Mutating a nanobody against TsaE

The target is the tRNA threonylcarbamoyladenosine biosynthesis protein TsaE from an Elusimicrobiota bacterium.

Target sequence: MNTFKTSSPDETIDVAKDFAKKLCAGDFILLNGDIGCGKTTFLRGILEYLGSKKRVISSSFVLMRIYETKSFNIVHLDLYRTSGEFNYLELLEYADDRTVVAIEWPYDVSKYIRFKPYVIDIKLLKNDERRIVIKKYG

Starting nanobody, numbered sequentially along the chain: EVQLVESGGGLVQAGGSLRLFCAASGFSVSSYDMAWLRQAPGKRREWVALIADDGTLFYADSVKDRFTISRDNAKNTVSLQMNSLKPEDTAIYFCARVRGERPDLWGQGTQVTVSS

Computed backbone of the complex, before any changes:
Amino acid sequence: MNTFKTSSPDETIDVAKDFAKKLCAGDFILLNGDIGCGKTTFLRGILEYLGSKKRVISSSFVLMRIYETKSFNIVHLDLYRTSGEFNYLELLEYADDRTVVAIEWPYDVSKYIRFKPYVIDIKLLKNDERRIVIKKYG
Amino acid sequence: EVQLVESGGGLVQAGGSLRLFCAASGFSVSSYDMAWLRQAPGKRREWVALIADDGTLFYADSVKDRFTISRDNAKNTVSLQMNSLKPEDTAIYFCARVRGERPDLWGQGTQVTVSS
């Protein structure tokens, strides 16, 4: 089962914590969904499971945050304000075998990722519910 | 066996040009993403340019419009044309084969030194 329905931020965090158990260094996570759908909440769940030392901050036109965890570093990119104009080689600077890269608003970046990312689609439903779909692409 | 060999580096005056070459053995350059990276003294290695297996080109912002990456499938080589060179371009330049968004094969590097 890779589809989940949640009714609260705590439920979304629980889904994200279970997902985080599968993460390995070098993984990519593509976070899709409209503004306010729960992408930041989902990321917070990942970081809480891994024991992150930095607070999650939702943000500006290009935000990069680096979180140290016991297992690997997490680099969080929010590409919303780039409108898809982010330089792909800058992404590669952070894609090493000790880092998980999580990308909000990936636009066309997925076309250039040659290994199989996790793709997480979050959709806001009625009554403040969310549908979360988690796929390992390819 | 499988290797990459860089050449073409040297000393050049600011504003000048150099062309780097990378010869591949044991595999076809047309079958992989190929890249140039560089490492200046005391700095970490950084991406300079990449040519994807489908021919799409990517450049670091610092070299855009000055550098051109190209591939010659018949000679099994990758080249980097470097124009309008600046002292901050001084580095060891490495050719790399890229798999899974990471280099999995490196050359030995070729030194480029740009004097004022």

All structures and binding outcomes here are computer predictions, not measurements.

The first variant is D53Y, in the nanobody's CDR2, where the aspartate forms a salt bridge with the target's R114. Predicted binding improves, and this becomes the running best. The tyrosine lies against R114, while nearby binder residues engage the target's Y112, A52 by contact and T56 through a hydrogen bond. A larger, uncharged side chain may let this loop settle better than the charge pair does.

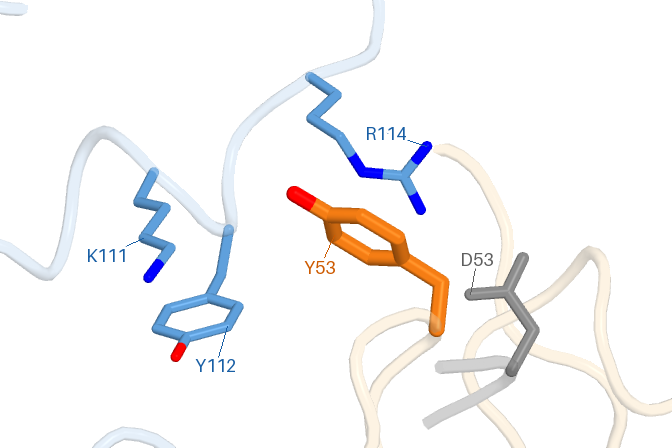
D53Y, with the old side chain in gray, the new one in orange and target residues K111, Y112 and R114 in blue. These views use one predicted model apiece and draw its polar contacts as dashes; the text goes by what most predictions agree on, which may be fewer bonds.

E101D shortens a CDR3 glutamate that rests against the target's F28, L92 and I113 and hydrogen bonds to the backbone of R114. Predicted affinity is lower. The aspartate finds hydrogen bonds to the target's Y88 and F115 but leaves F28, and binder A52 and T56 let go of Y112. The shorter chain probably brings its charge into greasy surroundings with less carbon to offer them.

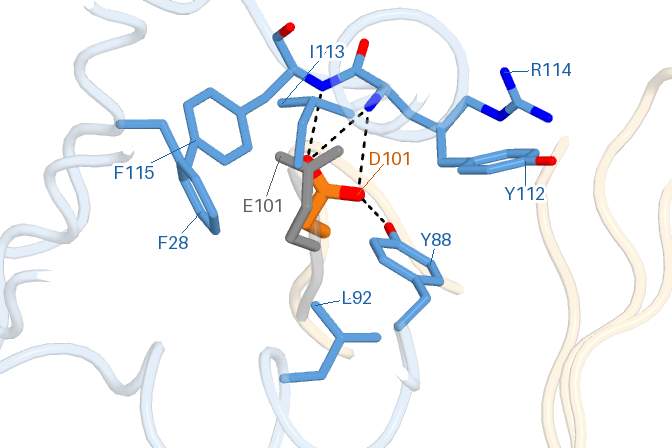
E101D among target residues F28, Y88, L92, Y112, I113, R114 and F115.

Back in CDR2, F58L replaces a ring that touches the target's Y88, L89 and Y112. Predicted binding is sharply reduced. The variant cannot be placed on the target with confidence, so there are no new contacts to read. At this stage the design may depend on the ring's reach across that hydrophobic patch.

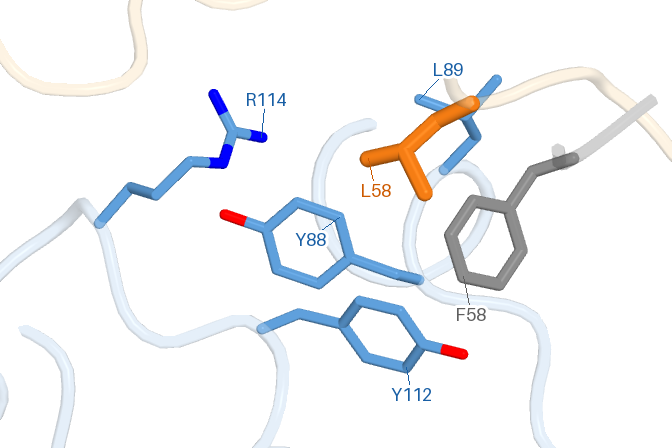
F58L with target residues Y88, L89, Y112 and R114.

Next door, Y59L changes a CDR2 residue that hydrogen bonds to the target's N87 through its own backbone. Predicted binding is essentially unchanged. Leucine keeps the bond, as one would expect when the side chain takes no part in it. The running best still carries only D53Y.

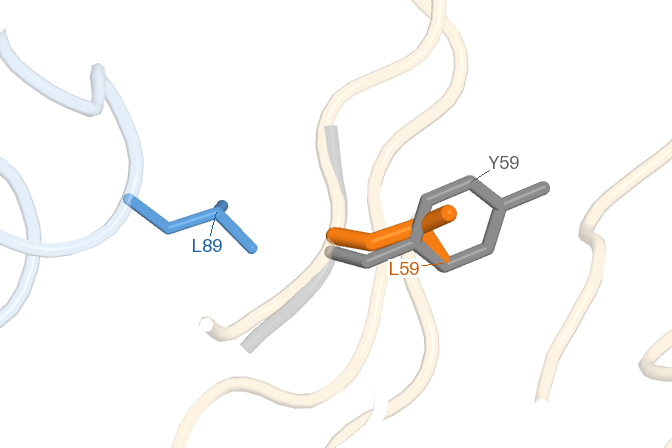
Y59L near the target's L89.

R102P puts proline into CDR3 in place of an arginine lying against the target's D96 and D97. Predicted affinity is far lower. Proline only grazes D97, and elsewhere binder W47 loses its hold on the target's E93 while binder E101 slips off F28. Proline restricts the backbone and has little reach, so it may both distort the loop and leave this surface uncovered.

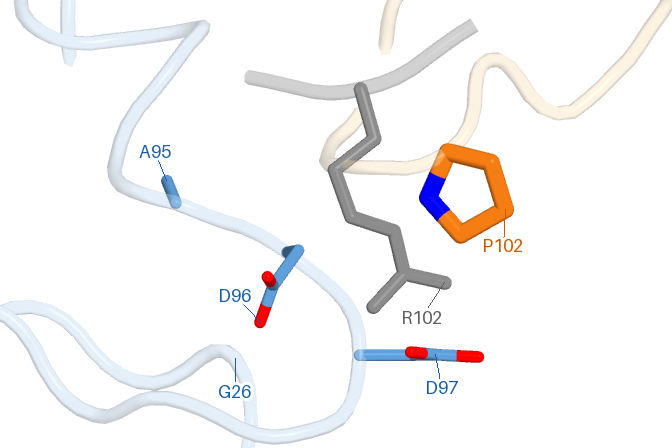
R102P beside target residues G26, A95, D96 and D97.

In CDR1, D33N takes the charge off an aspartate that forms a salt bridge with the target's R114. The mutation leaves predicted binding about where it was. The asparagine only brushes the target's Y88 and Y112, and binder E101 gains a hydrogen bond to Y88. The salt bridge seems dispensable, as is common for charge pairs that compete with water.

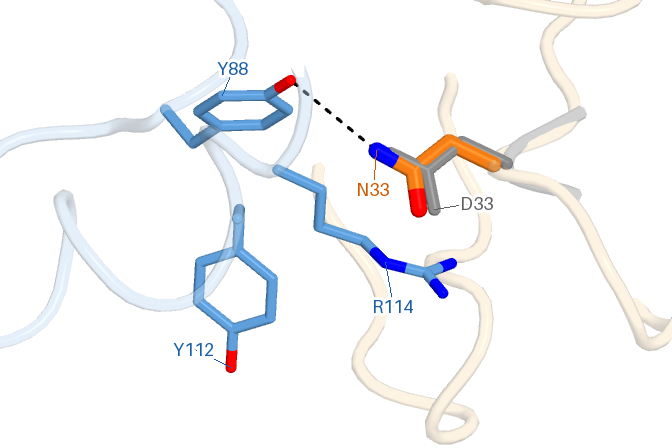
D33N with target residues Y88, Y112 and R114.

D33G removes that same aspartate's side chain altogether, again giving up its pairing with the target's R114. Predicted binding is reduced. Glycine makes no lasting contact, and binder A52 and T56 lose the target's Y112. Since asparagine is tolerated, the likely cost is lost bulk or a floppier backbone, which could unsettle neighboring CDR2.

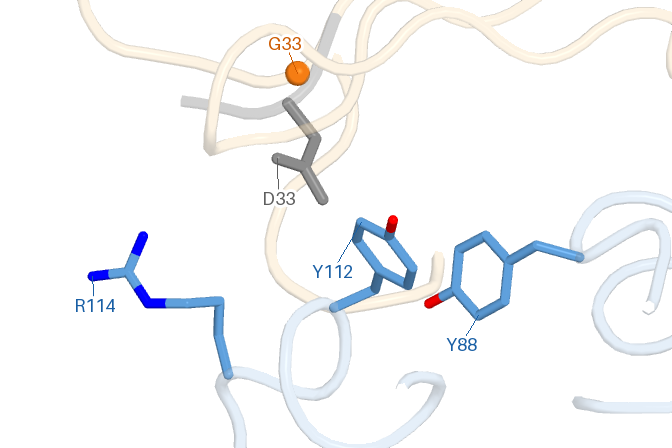
D33G with target residues Y88, Y112 and R114.

D54N neutralizes a CDR2 aspartate that sits just within reach of the target's K111 and Y112. This variant has lower predicted affinity. The asparagine keeps only a faint contact with Y112. A loose attraction to the lysine may have been lost, though such marginal contacts explain little.

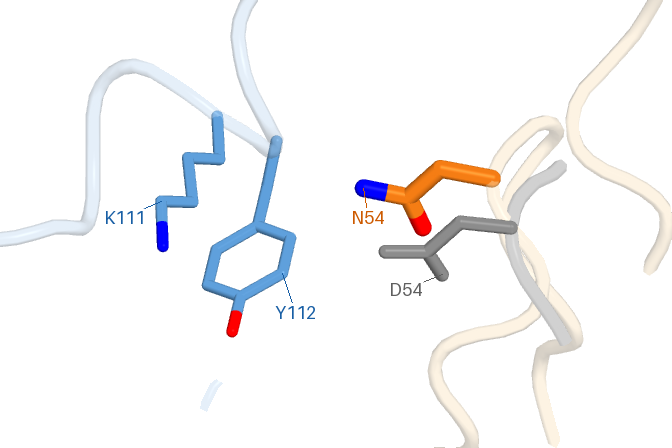
D54N near target residues K111 and Y112.

Y53L swaps the CDR2 tyrosine resting on the target's R114 for leucine. Predicted binding holds steady, and the running best keeps its tyrosine. Leucine hardly reaches R114, which suggests that the earlier gain owes more to replacing the aspartate than to any special fit between ring and arginine.

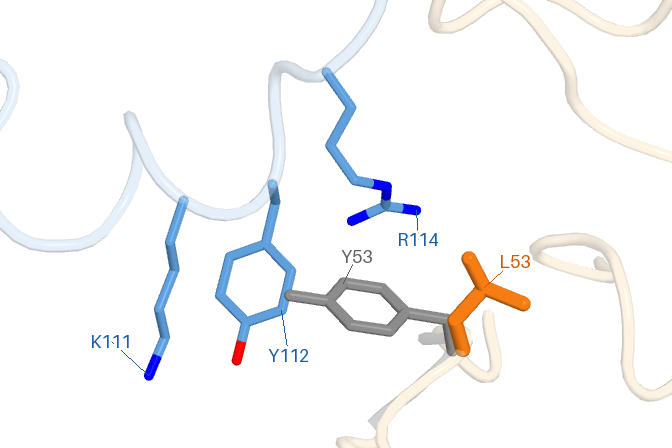
Y53L with target residues K111, Y112 and R114.

T56L replaces the CDR2 threonine that both touches and hydrogen bonds to the target's Y112. Predicted binding is reduced. Leucine still touches the tyrosine but has no hydroxyl to bond with it. Binder A52 also loses Y112, and binder W47 loses a hydrogen bond to the target's L92 backbone. In this pose, a small polar residue appears to help hold the loop in place.

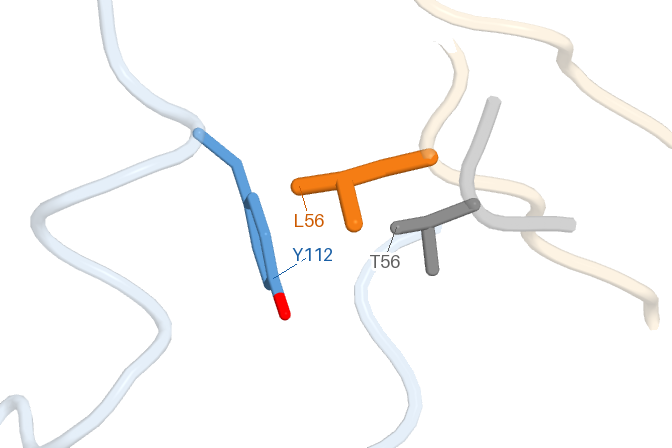
T56L beside the target's Y112.

Y59F trims the hydroxyl from the CDR2 tyrosine whose backbone bonds to the target's N87. There is no real change in predicted affinity. The backbone bond survives, as it does with leucine, so the side chain here seems to matter little.

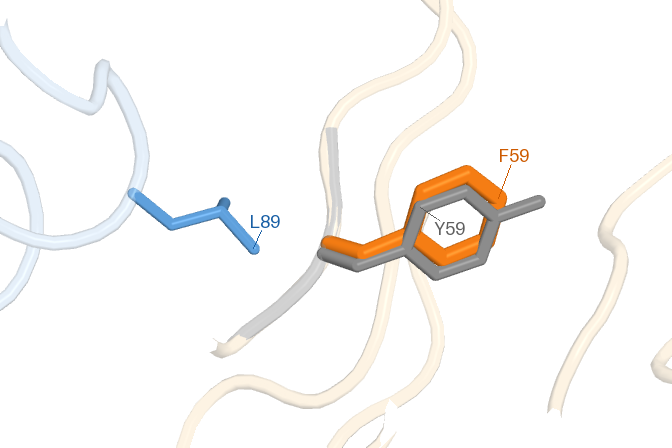
Y59F near the target's L89.

E101L puts leucine in place of the CDR3 glutamate that touches the target's F28, L92 and I113 and bonds to the R114 backbone. Predicted binding is greatly improved, making D53Y/E101L the running best. The leucine nestles among the target's Y88, L91, Y112 and I113, and the whole pose shifts. In the binder's framework, L37 now meets the target's L92, R44 meets Y94, and R45 hydrogen bonds to the L92 backbone, replacing the bond from binder W47. In CDR2, L50 and A52 loosen their grip on the target's L89 and Y112. The likely reason for the gain is that this hydrophobic pocket can bury leucine without the cost of stripping water from a charge.

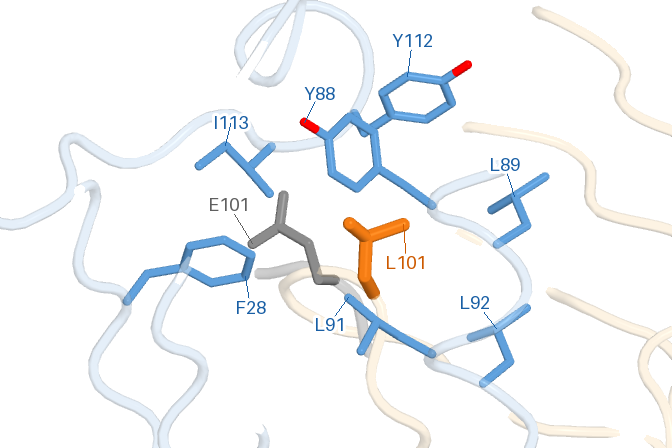
E101L among target residues F28, Y88, L89, L91, L92, Y112 and I113.

L50F enlarges a CDR2 leucine that now only skims the target's L89 and L92. Predicted binding is about the same. The ring makes fuller contact with both leucines, and binder S31 gains a backbone hydrogen bond to the target's R114, but binder R45 loses its bonds to the target's backbone at L92 and A95. Gains and losses may simply cancel.

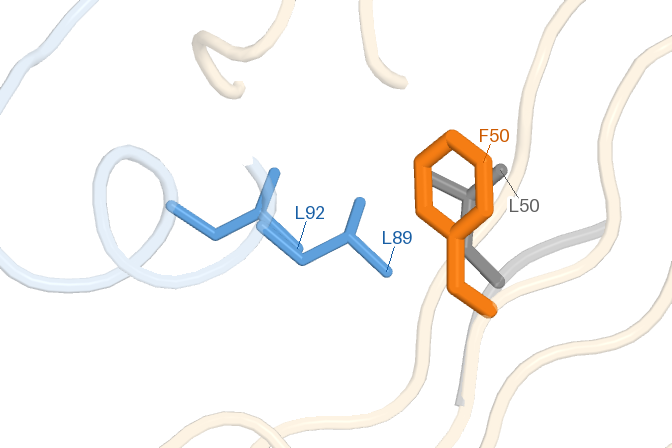
L50F with target residues L89 and L92.

F58L is tried again on the current running best, where this CDR2 ring's contact is with the target's L89. This time predicted affinity is effectively unchanged. Leucine keeps the L89 contact. With the pose shifted and binder L101 anchoring it, the design probably leans less on this ring, a reminder that a mutation's effect depends on its background.

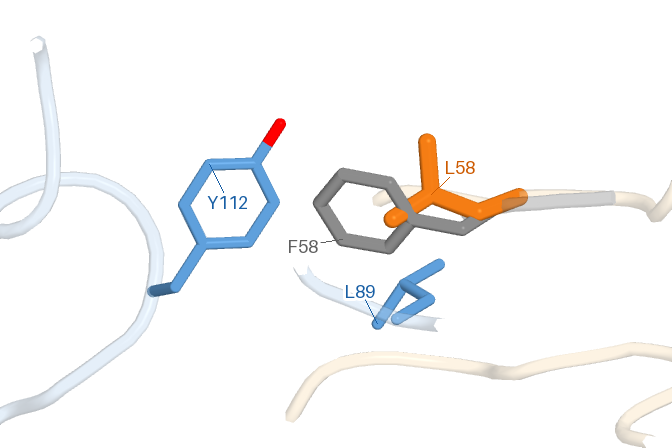
F58L with target residues L89 and Y112.

R102L replaces the CDR3 arginine, which now lies along the target's G26, F28, A95, D96 and V101 and hydrogen bonds to the backbones of G26 and T99. Predicted affinity is higher, and the running best becomes D53Y/E101L/R102L. Leucine gives up the hydrogen bonds but still covers G26, F28, A95 and D96, while binder L101 trades the target's L91 for L89. The site seems to reward nonpolar bulk, which leucine supplies without arginine's charge or proline's backbone constraint.

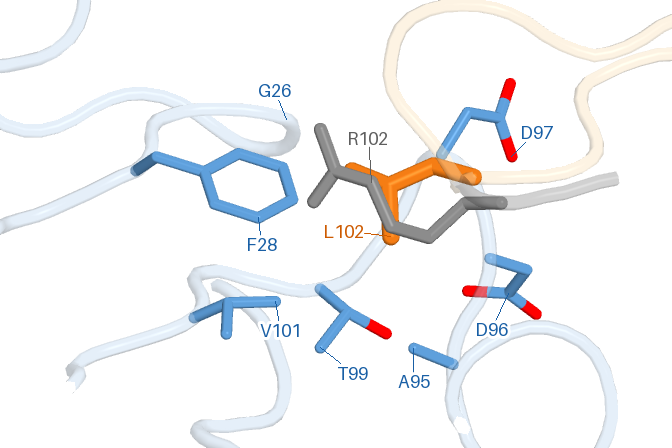
R102L among target residues G26, F28, A95, D96, D97, T99 and V101.

T56I changes the CDR2 threonine, which no longer has a stable contact with the target. Predicted binding stays level. Isoleucine makes no stable contact either. With the hydrogen bond to the target's Y112 already gone, losing the hydroxyl presumably costs nothing.

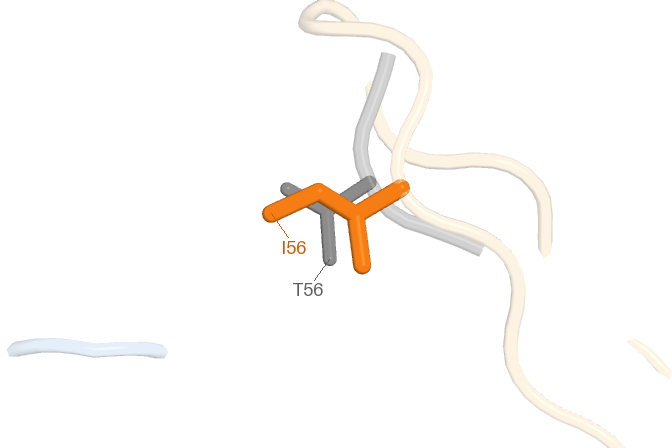
T56I, with no target residue close enough to be drawn.

L50F returns on the new running best, where the CDR2 leucine still makes only glancing contact with the target's L89 and L92. Once more, predicted affinity hardly moves. Phenylalanine sits more firmly against both, this time with no accompanying losses, so extra contact at this spot appears to be worth little.

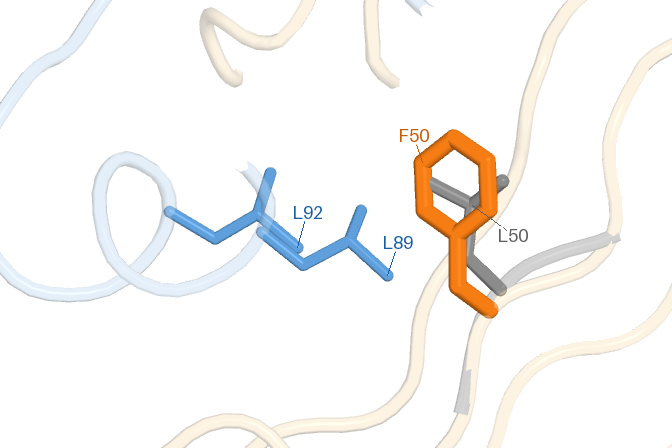
L50F on the new background, with target residues L89 and L92.

L101R substitutes arginine for the CDR3 leucine surrounded by the target's F28, Y88, L89, Y112 and I113. Predicted binding is greatly reduced. The arginine keeps Y88 and reaches F115, but abandons the rest of the pocket and brings its positive charge close to the target's R114. Binder F58 also loses Y112. Taken with the glutamate and aspartate results, this suggests that the pocket disfavors charge of either sign.

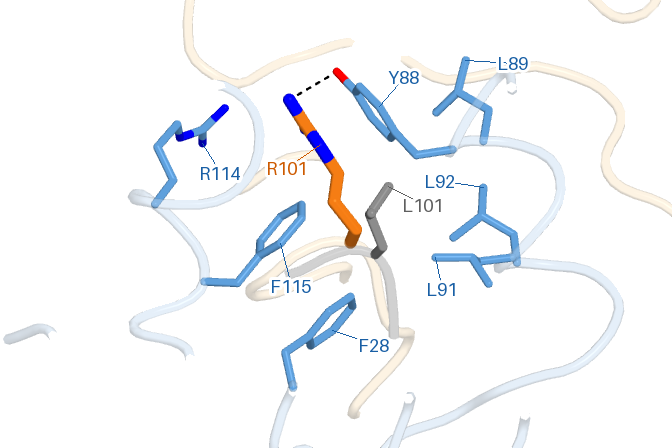
L101R among target residues F28, Y88, L89, L91, L92, R114 and F115.

The best design overall is D53Y/E101L/R102L, with a confidently modelled interface and far higher predicted affinity than the starting nanobody.

Final sequence: EVQLVESGGGLVQAGGSLRLFCAASGFSVSSYDMAWLRQAPGKRREWVALIAYDGTLFYADSVKDRFTISRDNAKNTVSLQMNSLKPEDTAIYFCARVRGLLPDLWGQGTQVTVSS

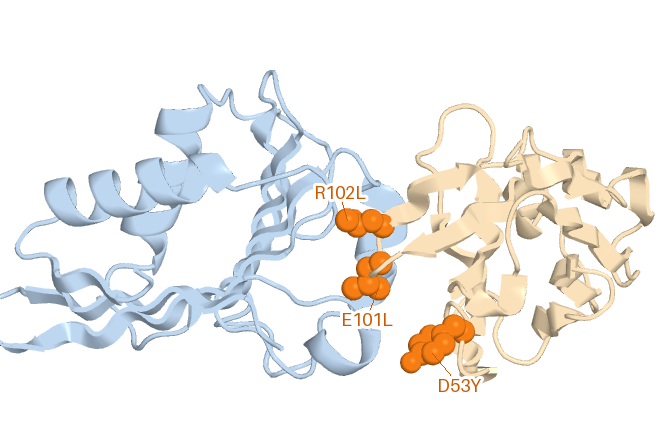
The final complex, with the target in pale blue, the binder in pale orange and the side chains that differ from the start as orange spheres.

The predictions favor a binder that covers this face of TsaE with nonpolar side chains. Binder position 101 matters most, with leucine in the pocket formed by the target's F28, Y88, L89, Y112 and I113. A second leucine at 102 covers the target's G26, F28, A95 and D96, and position 53, beside the target's R114, does better with tyrosine or leucine than with aspartate. Around these, binder L37, W47, V98 and P103 gather on the target's L92, F58 meets L89 and Y112, and R45, W47 and P103 add hydrogen bonds involving the backbone. Of these supporting residues, only F58 was tested.

Binder positions 50 and 59 tolerate the hydrophobic swaps tried, as do 56 and 58 once leucine occupies 101. The predictions argue against a charge at 101, proline at 102, glycine at 33 and asparagine in place of D54. They also caution against keeping a salt bridge or hydrogen bond for its own sake, since each mutation carried forward gives one up for a more hydrophobic contact.